Reshaping a nanobody against a bacterial amidohydrolase-related protein

The target is a bacterial amidohydrolase-related domain-containing protein, possibly just one domain of it. The binder is a 118-residue nanobody.

Target sequence: MWKTAGDLGLIIELHIGSEYAAEASELASKYSEFTVLVDHMSEAKYGSGPEYCDVIRMSELENVYMKLSGLNHYADDAPFFESVAPFSRWVADAFGADRVVWGSGDPAIVDVHLEHWSEADRAKVKGDNLQKLLKF

Starting nanobody: QVQLQESGGGLVQAGGSLRLSCAASGSISSIPAMGWYRQAPGKEREFVAAIIRNGSAMYADSVKGRFTISRDNAKNTVYLQMNSLKPEDTAVYYCAVHTGGKTWTDYWGQGTQVTVSS

Here is the predicted structure of the unmutated complex.
Amino acid sequence: MWKTAGDLGLIIELHIGSEYAAEASELASKYSEFTVLVDHMSEAKYGSGPEYCDVIRMSELENVYMKLSGLNHYADDAPFFESVAPFSRWVADAFGADRVVWGSGDPAIVDVHLEHWSEADRAKVKGDNLQKLLKF
Amino acid sequence: QVQLQESGGGLVQAGGSLRLSCAASGSISSIPAMGWYRQAPGKEREFVAAIIRNGSAMYADSVKGRFTISRDNAKNTVYLQMNSLKPEDTAVYYCAVHTGGKTWTDYWGQGTQVTVSS
């Protein structure tokens, strides 16, 4: 499902499952002047190695950003969803601190999931990256 | 075109160890992820472990703590160190290369047999 960010410049937000990740990446590569923001870690099916790898493969495109969000789609262990942390860390490590944004909810979850990152890098995820995108 | 060559399988007694290797060769521009999968007789192929470019790894719950995946980016080679092997680990193990960029292709090895006797 495609979405345009409207007057926020050249930002496209995608709410897609990981089975569409290859198509989304082909389009992101073709429209490299757009920033593509993918929601909910692309809804990868937990426990599915190929779908996990499809999410990672999107990180090869510099204009693709990943939203760490939708944790309740992966597990039920609120409020921190620690059981998802291995996957969220893996996704975040693949995309890097400059291309990951926090999706919603308590930003303290970022501190749990990305405890191996510096405070400065976690701040990028918590808000700085999105702030930079919106000022274009 | 990418070719994968697995090695290191064999017969081992429960509690033992094996180390699998998989070298990728051919026209390879980018390998964001490499992994190991396995298929026991009569079962679907299942995920074992995967590793991304920077060394971060994911494991299936059934092997966590016993198996370690690693990769050598310069050699395009992925390894799987398998410790504390159990009969339930008996399977054909396949390495996989998941290429990235504009177009994606998955490459699979021919598989290497691991048999764990009780």
């Amino acid at each position: 499902m495609w979405k345009t960010a409207g007057d926020l410049g050249l930002i496209i937000e995608l709410h897609i499952g990981s089975e569409y990740a290859a198509e989304a990446s082909e389009l992101a590569s073709k429209y490299s002047e757009f920033t593509v923001l993918v929601d909910h870690m692309s809804e990868a099916k937990y426990g599915s190695g190929p779908e996990y790898c499809d999410v990672i493969r999107m990180s090869e495109l510099e204009n693709v950003y990943m939203k760490l969000s939708g944790l309740n789609h992966y597990a039920d262990d609120a409020p921190f969803f620690e059981s998802v942390a291995p996957f969220s860390r893996w996704v975040a490590d693949a995309f890097g601190a400059d291309r990951v944004v926090w999706g919603s909810g308590d930003p303290a979850i970022v501190d749990v999931h990305l405890e191996h990152w510096s405070e400065a890098d976690r701040a990028k995820v918590k808000g700085d990256n999105l702030q930079k995108l919106l000022k274009f | 075109q990418v070719q994968l060559q697995e090695s290191g399988g064999g017969l081992v007694q429960a509690g033992g160890s094996l180390r699998l290797s998989c070298a990728a060769s051919g026209s390879i521009s980018s390998i964001p992820a490499m992994g190991w999968y396995r298929q026991a007789p009569g079962k679907e192929r299942e995920f074992v472990a995967a590793i991304i470019r920077n060394g971060s790894a994911m494991y299936a719950d059934s092997v966590k703590g016993r198996f370690t995946i690693s990769r050598d980016n310069a050699k395009n080679t992925v390894y799987l160190q398998m410790n504390s092997l159990k009969p339930e680990d008996t399977a054909v193990y396949y390495c996989a290369v998941h290429t990235g960029g504009k177009t994606w292709t998955d490459y699979w090895g021919q598989g290497t047999q691991v048999t764990v006797s009780s």

The site is mostly helical, with nonpolar residues such as the target's Ile56 and Trp90 alongside its charged Arg57, Glu60 and Asp93. Numbering is sequential along each chain, with no antibody scheme.

Nothing here has been made or tested; all structures and binding effects are predictions. Each variant carries replacements in the nanobody and is compared with the parent, the best design so far.

1. Which binds more strongly, the parent or a variant with Pro32Asp, Ala50Tyr and Ile52Thr? Result: the parent is predicted to, by far. Its Pro32, in CDR1, rests against target Glu60, while Ala50 and Ile52, in CDR2, meet target Trp90. The variant cannot be placed reliably. Charge repulsion, crowding or lost nonpolar contact could each contribute.

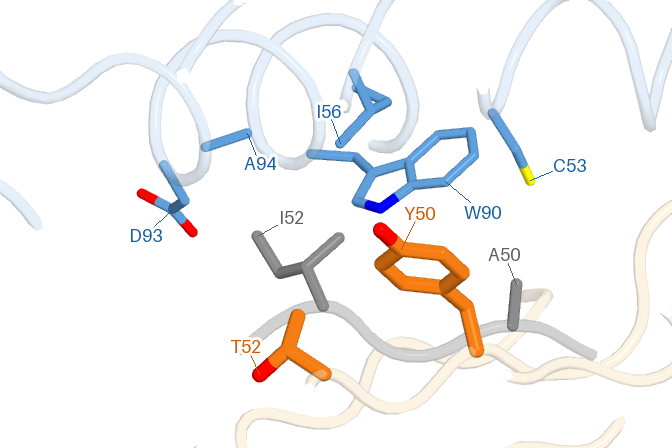
Ile52Thr and Ala50Tyr near target Ile56, Trp90 and Asp93, with old side chains gray, new ones orange and target residues blue. Here and below, any dashes link polar atoms that lie close in one sampled model; a bond that most other predictions lack is treated as absent in the text.

2. Do Met58Ser, Thr99Tyr and Asp106Gln improve binding? Result: no, predicted binding falls steeply. The parent's Met58, in CDR2, lies against target Tyr52, Pro86 and Trp90. In CDR3, Thr99 makes a backbone hydrogen bond to target Arg57, and Asp106 forms a salt bridge with it. With no dependable model of the variant complex, the causes cannot be separated.

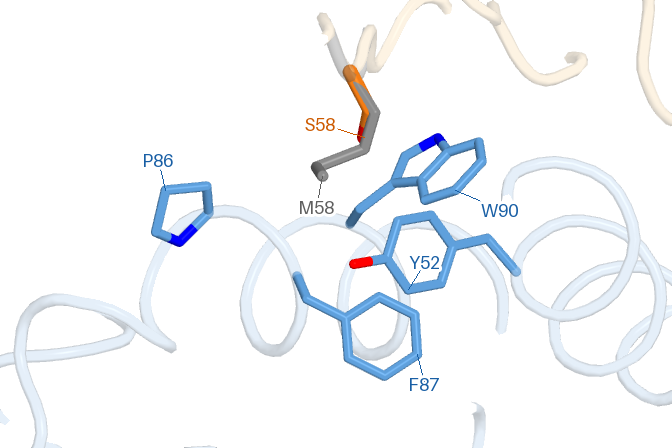
Met58Ser, overlaid on the parent's pose, beside target Tyr52, Pro86, Phe87 and Trp90.

3. Does Trp104Phe leave binding unaffected? Result: no, binding is predicted to rise. The smaller CDR3 ring keeps contact with target Ala21, Ala22, Ser25, Asp54 and Arg57, but loses target Met58. The contacts alone do not explain the gain. This variant becomes the parent.

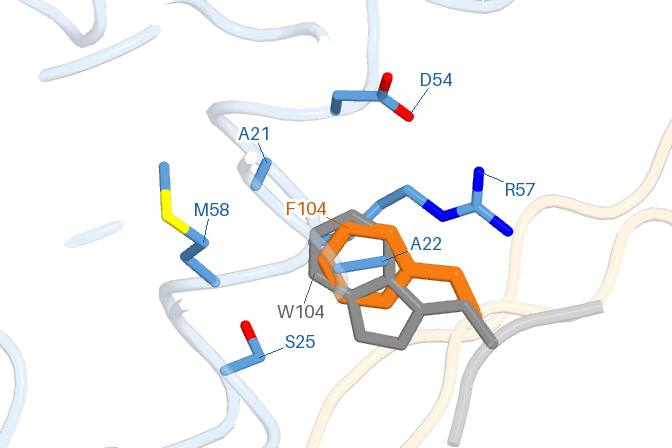
Trp104Phe among target Ala21, Ala22, Ser25, Asp54, Arg57 and Met58.

4. How does Met58Ser alone rank against the parent? Result: the parent is predicted to bind far more strongly. The methionine nestles among target Tyr52, Pro86, Phe87 and Trp90, and without it no convincing pose emerges. Serine is probably too short and polar for this largely aromatic patch.

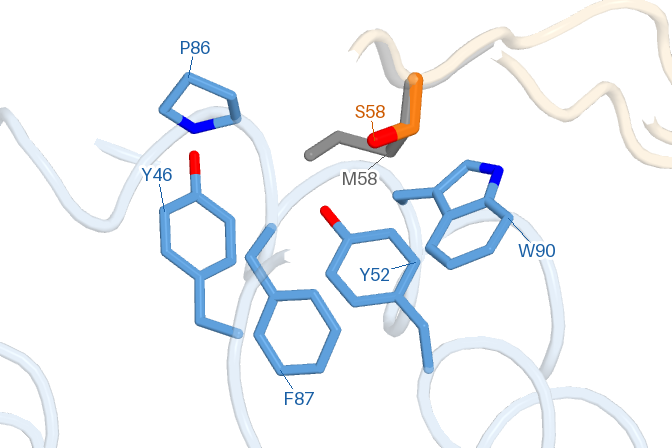
Met58Ser, overlaid on the parent's pose, with target Tyr52, Pro86, Phe87 and Trp90.

5. Is binding improved by Pro32Val, Gly100Arg and Asp106Asn? Result: no, it is predicted to decline sharply. In the parent, Pro32 touches target Glu60, Gly100 in CDR3 grazes target Arg57 and Glu60, and Asp106 pairs with that arginine. The variant's placement is uncertain. Adding positive charge near the arginine while removing its acidic partner is one plausible cause.

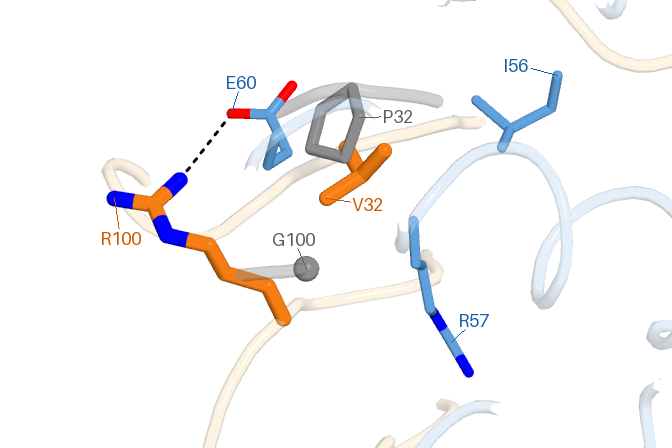
Pro32Val and Gly100Arg near target Ile56, Arg57 and Glu60.

6. Is binding unchanged by Pro32Phe? Result: no, predicted binding drops. Proline touches only target Glu60, while the ring also reaches target Ile56 and Arg57. However, the nanobody's Ser30 loses its hydrogen bond to target Glu60, and its Ile52 and Ser56 stop pressing against target Asp93. Those losses may outweigh the new contact.

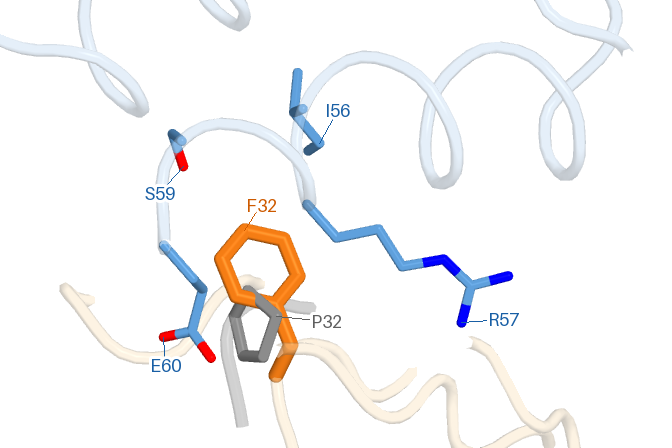
Pro32Phe beside target Ile56, Arg57, Ser59 and Glu60.

7. Which is the stronger binder, Ile52Thr or the parent? Result: the prediction favors the parent by a wide margin. Isoleucine sits against target Ile56, Trp90, Asp93 and Ala94, whereas the threonine variant finds no reliable fit. Both side chains are branched, so the likely problem is threonine's smaller size and its hydroxyl in a mostly nonpolar spot.

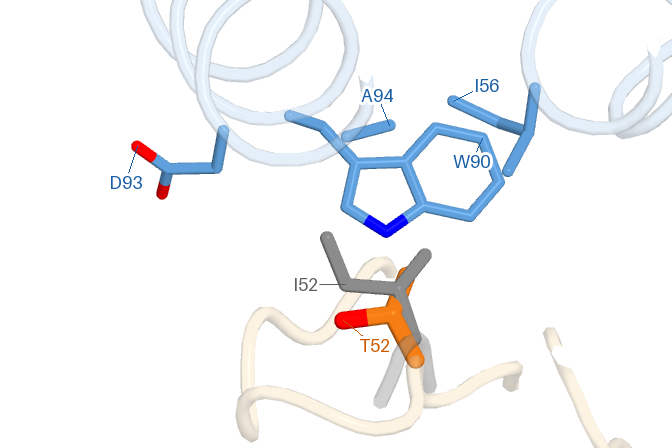
Ile52Thr, overlaid on the parent's pose, with target Ile56, Trp90, Asp93 and Ala94.

8. Do Gly100Thr, Gly101Met and Phe104Tyr strengthen binding? Result: no, binding is predicted to be much weaker. The parent's Gly100 skims target Arg57 and Glu60, Gly101 bonds backbone to backbone with that arginine, and Phe104 lies by target Ala21 and Ala22. No trustworthy pose remains. The loop may need its glycines to bend, though the added hydroxyl at 104 could also matter.

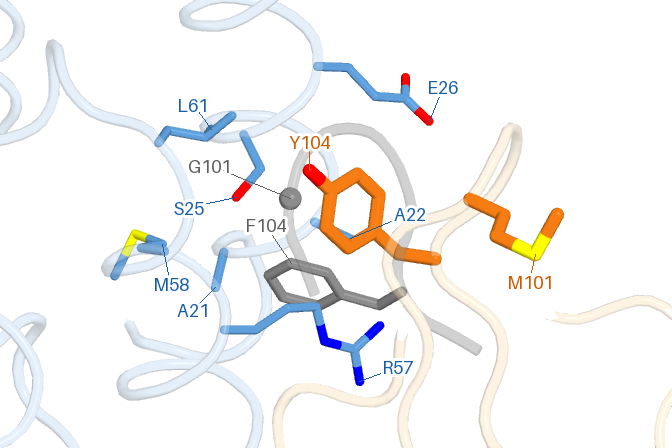
Phe104Tyr and Gly101Met near target Ala21, Ala22, Ser25, Arg57 and Leu61.

9. Do Ser30Leu, Ala50Met and Phe104Ile leave binding as it is? Result: no, a large drop is predicted. Leucine cannot make Ser30's side-chain hydrogen bond from CDR1 to target Glu60, methionine adds bulk beside target Trp90, and isoleucine removes the flat ring by target Ala21 and Ala22. The variant's binding mode is unresolved, and no replacement can be singled out.

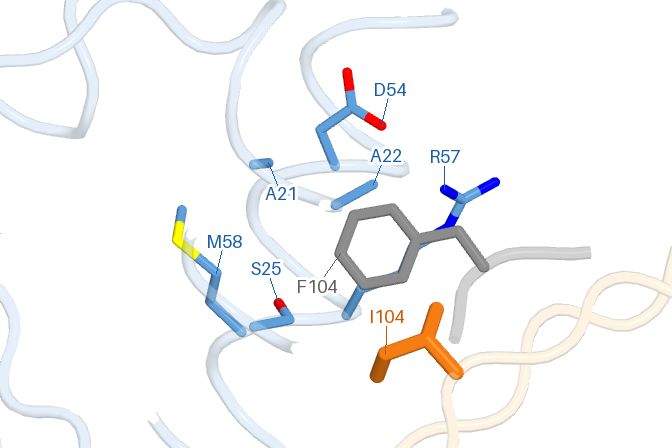
Phe104Ile among target Ala21, Ala22, Ser25, Asp54 and Arg57.

10. How does Gly100Asp compare with the parent? Result: the parent is expected to bind much more strongly. Glycine only brushes target Arg57 and Glu60, yet the variant has no credible pose. Since the arginine and threonine variants also fare badly, albeit with other replacements, limited room or backbone shape seems a likelier reason than charge alone.

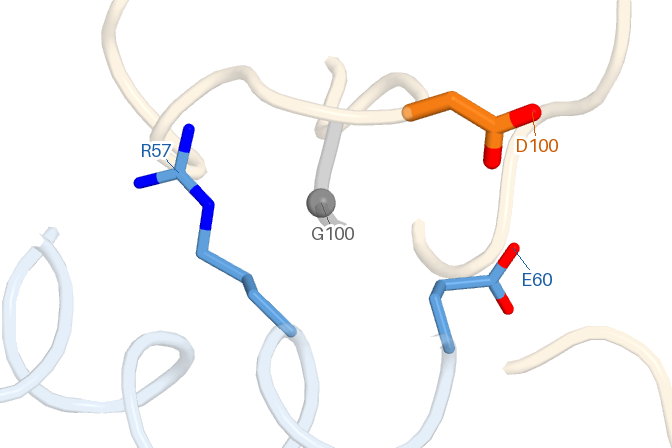
Gly100Asp, overlaid on the parent's pose, near target Arg57 and Glu60.

11. Is binding better with Ile52Phe, Arg53Asn and Thr99Gln? Result: no, it is predicted to be far worse. The variant puts a ring where Ile52 meets target Trp90, removes the charge that pairs Arg53 in CDR2 with target Glu60, and alters Thr99, whose backbone bonds to target Arg57. It cannot be positioned with confidence, so the main cause stays open.

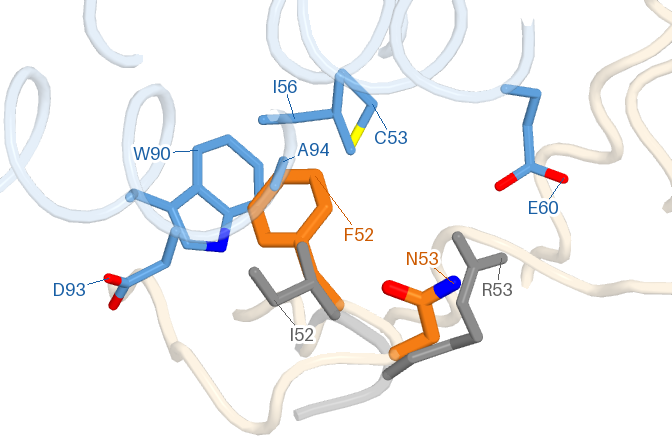
Ile52Phe and Arg53Asn, overlaid on the parent's pose, near target Ile56, Glu60, Trp90 and Asp93.

12. Is Ala50Asn neutral for binding? Result: no, predicted binding falls. Alanine touches target Trp90, and asparagine keeps that contact while adding target Cys53. The larger side chain may be a poor fit here, which would agree with the earlier combinations carrying tyrosine or methionine.

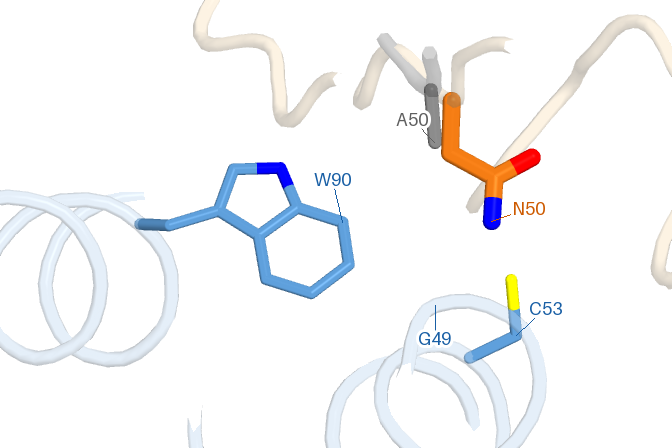
Ala50Asn beside target Gly49, Cys53 and Trp90.

13. Which ranks higher, the parent or a variant with Pro32Phe, Ala33Leu and Thr105Lys? Result: the variant is predicted to bind far more strongly, and becomes the parent. In CDR1, Phe32 adds target Ile56 to its Glu60 contact, and Leu33 extends beyond target Cys53 to Arg57 and Trp90. Lys105, in CDR3, retains the backbone hydrogen bond to target Arg57.

Elsewhere, the nanobody's Asn54 and Gly100 gain hydrogen bonds to target Asp93 and Glu60, respectively, and its framework Phe47 trades target Tyr52 for Pro50. Ser30 loses its bond to target Glu60, and Ile52 leaves target Ile56. Fuller nonpolar packing may explain the gain, but Pro32Phe alone was unfavorable, so the credit belongs to the combination.

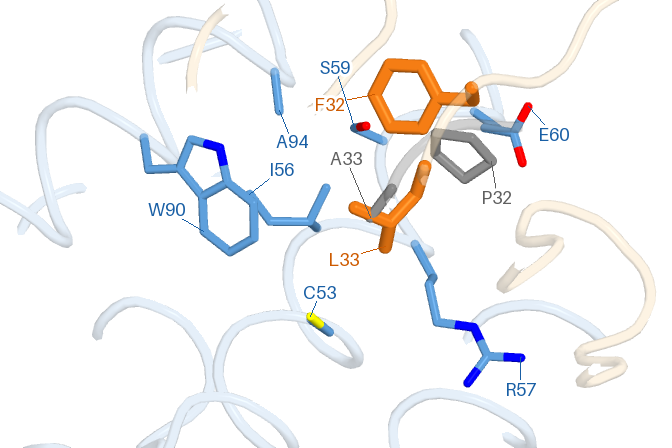
Pro32Phe and Ala33Leu against target Cys53, Ile56, Arg57, Glu60 and Trp90.

14. Do Phe32Pro, Phe104Trp and Lys105Thr improve binding? Result: no, predicted binding declines. These reversions leave Leu33 as the only change from the start. Pro32 loses target Ile56, Trp104 adds target Asp54, and Thr105 keeps only faint contact with target Arg57. Gly100's bond to target Glu60 also disappears. Leu33 alone apparently cannot supply the whole benefit.

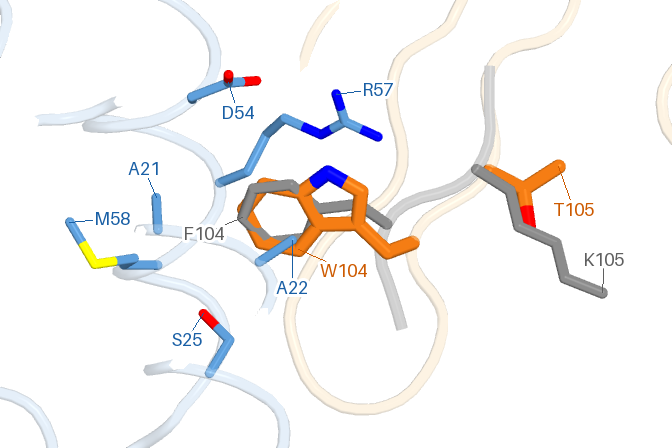
Phe104Trp and Lys105Thr near target Ala21, Ala22, Ser25, Asp54 and Arg57.

15. Does Asn54Leu leave binding unaffected? Result: yes, predicted binding is essentially unchanged. This CDR2 asparagine hydrogen-bonds to the backbone of target Asp93, which leucine scarcely reaches. The bond seems to contribute little, and the parent is retained.

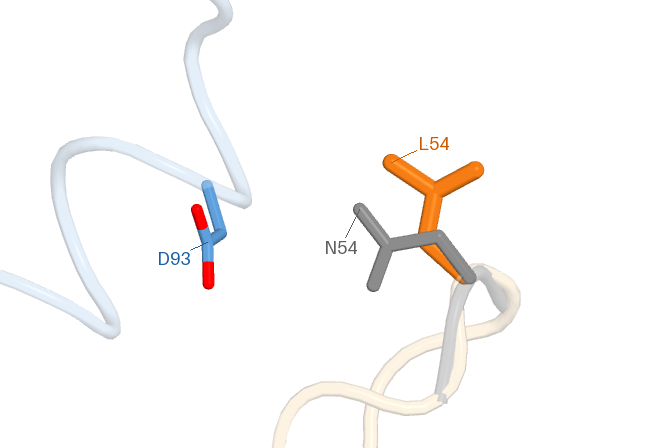
Asn54Leu beside target Asp93.

16. Which binds more strongly, Phe104Trp or the parent? Result: neither; the predictions look equivalent, so Phe104 stays. Both rings meet target Ala21, Ala22, Ser25 and Arg57. Tryptophan adds target Asp54 and Met58, while the nanobody's Lys102 loses target Ser29. Phenylalanine's earlier edge seems to depend on context, and the drop in variant 14 more likely involves position 32, 105 or both.

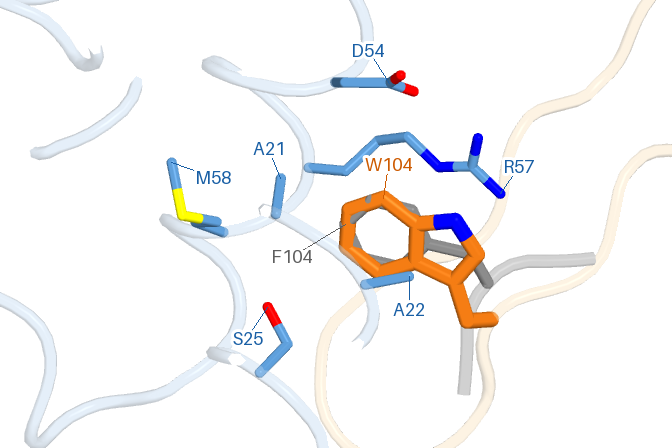
Phe104Trp among target Ala21, Ala22, Ser25, Asp54, Arg57 and Met58.

17. Does Asn54Thr improve binding? Result: no, predicted binding is on a par with the parent, which is kept. The hydrogen bond to target Asp93 goes, and threonine makes no lasting contact in its place. As with leucine, the bond appears dispensable.

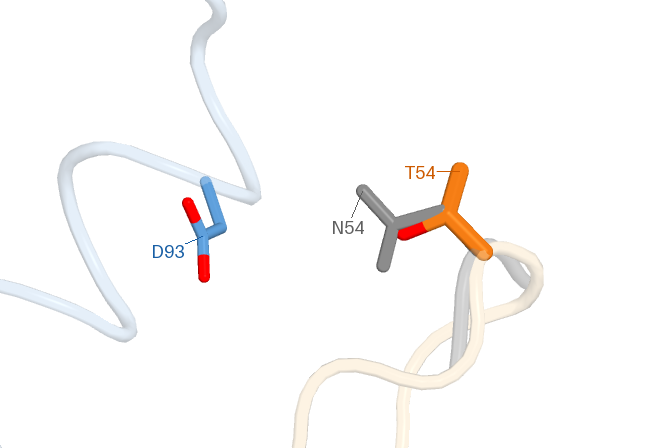
Asn54Thr near target Asp93.

The best design is variant 13, carrying Pro32Phe, Ala33Leu, Trp104Phe and Thr105Lys. It is predicted to bind far better than the starting nanobody, with a confidently modelled interface.

Final nanobody: QVQLQESGGGLVQAGGSLRLSCAASGSISSIFLMGWYRQAPGKEREFVAAIIRNGSAMYADSVKGRFTISRDNAKNTVYLQMNSLKPEDTAVYYCAVHTGGKTFKDYWGQGTQVTVSS

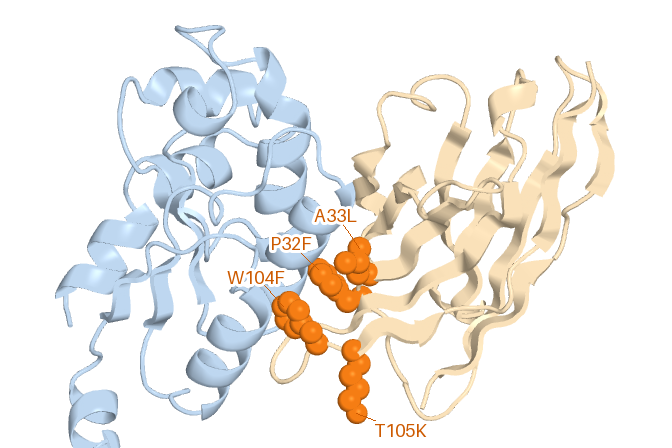
The final complex, with the target pale blue, the nanobody pale orange and side chains that differ from the start as orange spheres.

What does this target want? Around its Trp90, the predictions favor nonpolar side chains of the right size: the nanobody's Ile52 and Met58, with a small Ala50. They also favor Phe32 and Leu33 over the target's Cys53, Ile56 and Arg57, taken together with Lys105. Position 104 suits an aromatic ring against target Ala21 and Ala22, either phenylalanine or tryptophan in the final setting.

Target Arg57 is the modelled polar anchor, held by backbone hydrogen bonds from the nanobody's Thr99, Gly101 and Lys105 and a salt bridge from Asp106. Keeping that aspartate and both glycines at 100 and 101 looks prudent, although only Gly100 is replaced on its own. Position 54 appears tolerant. The predictions argue against small polar residues at 52 or 58, extra bulk at 50, a side chain at 100, and Phe32 without its accompanying replacements.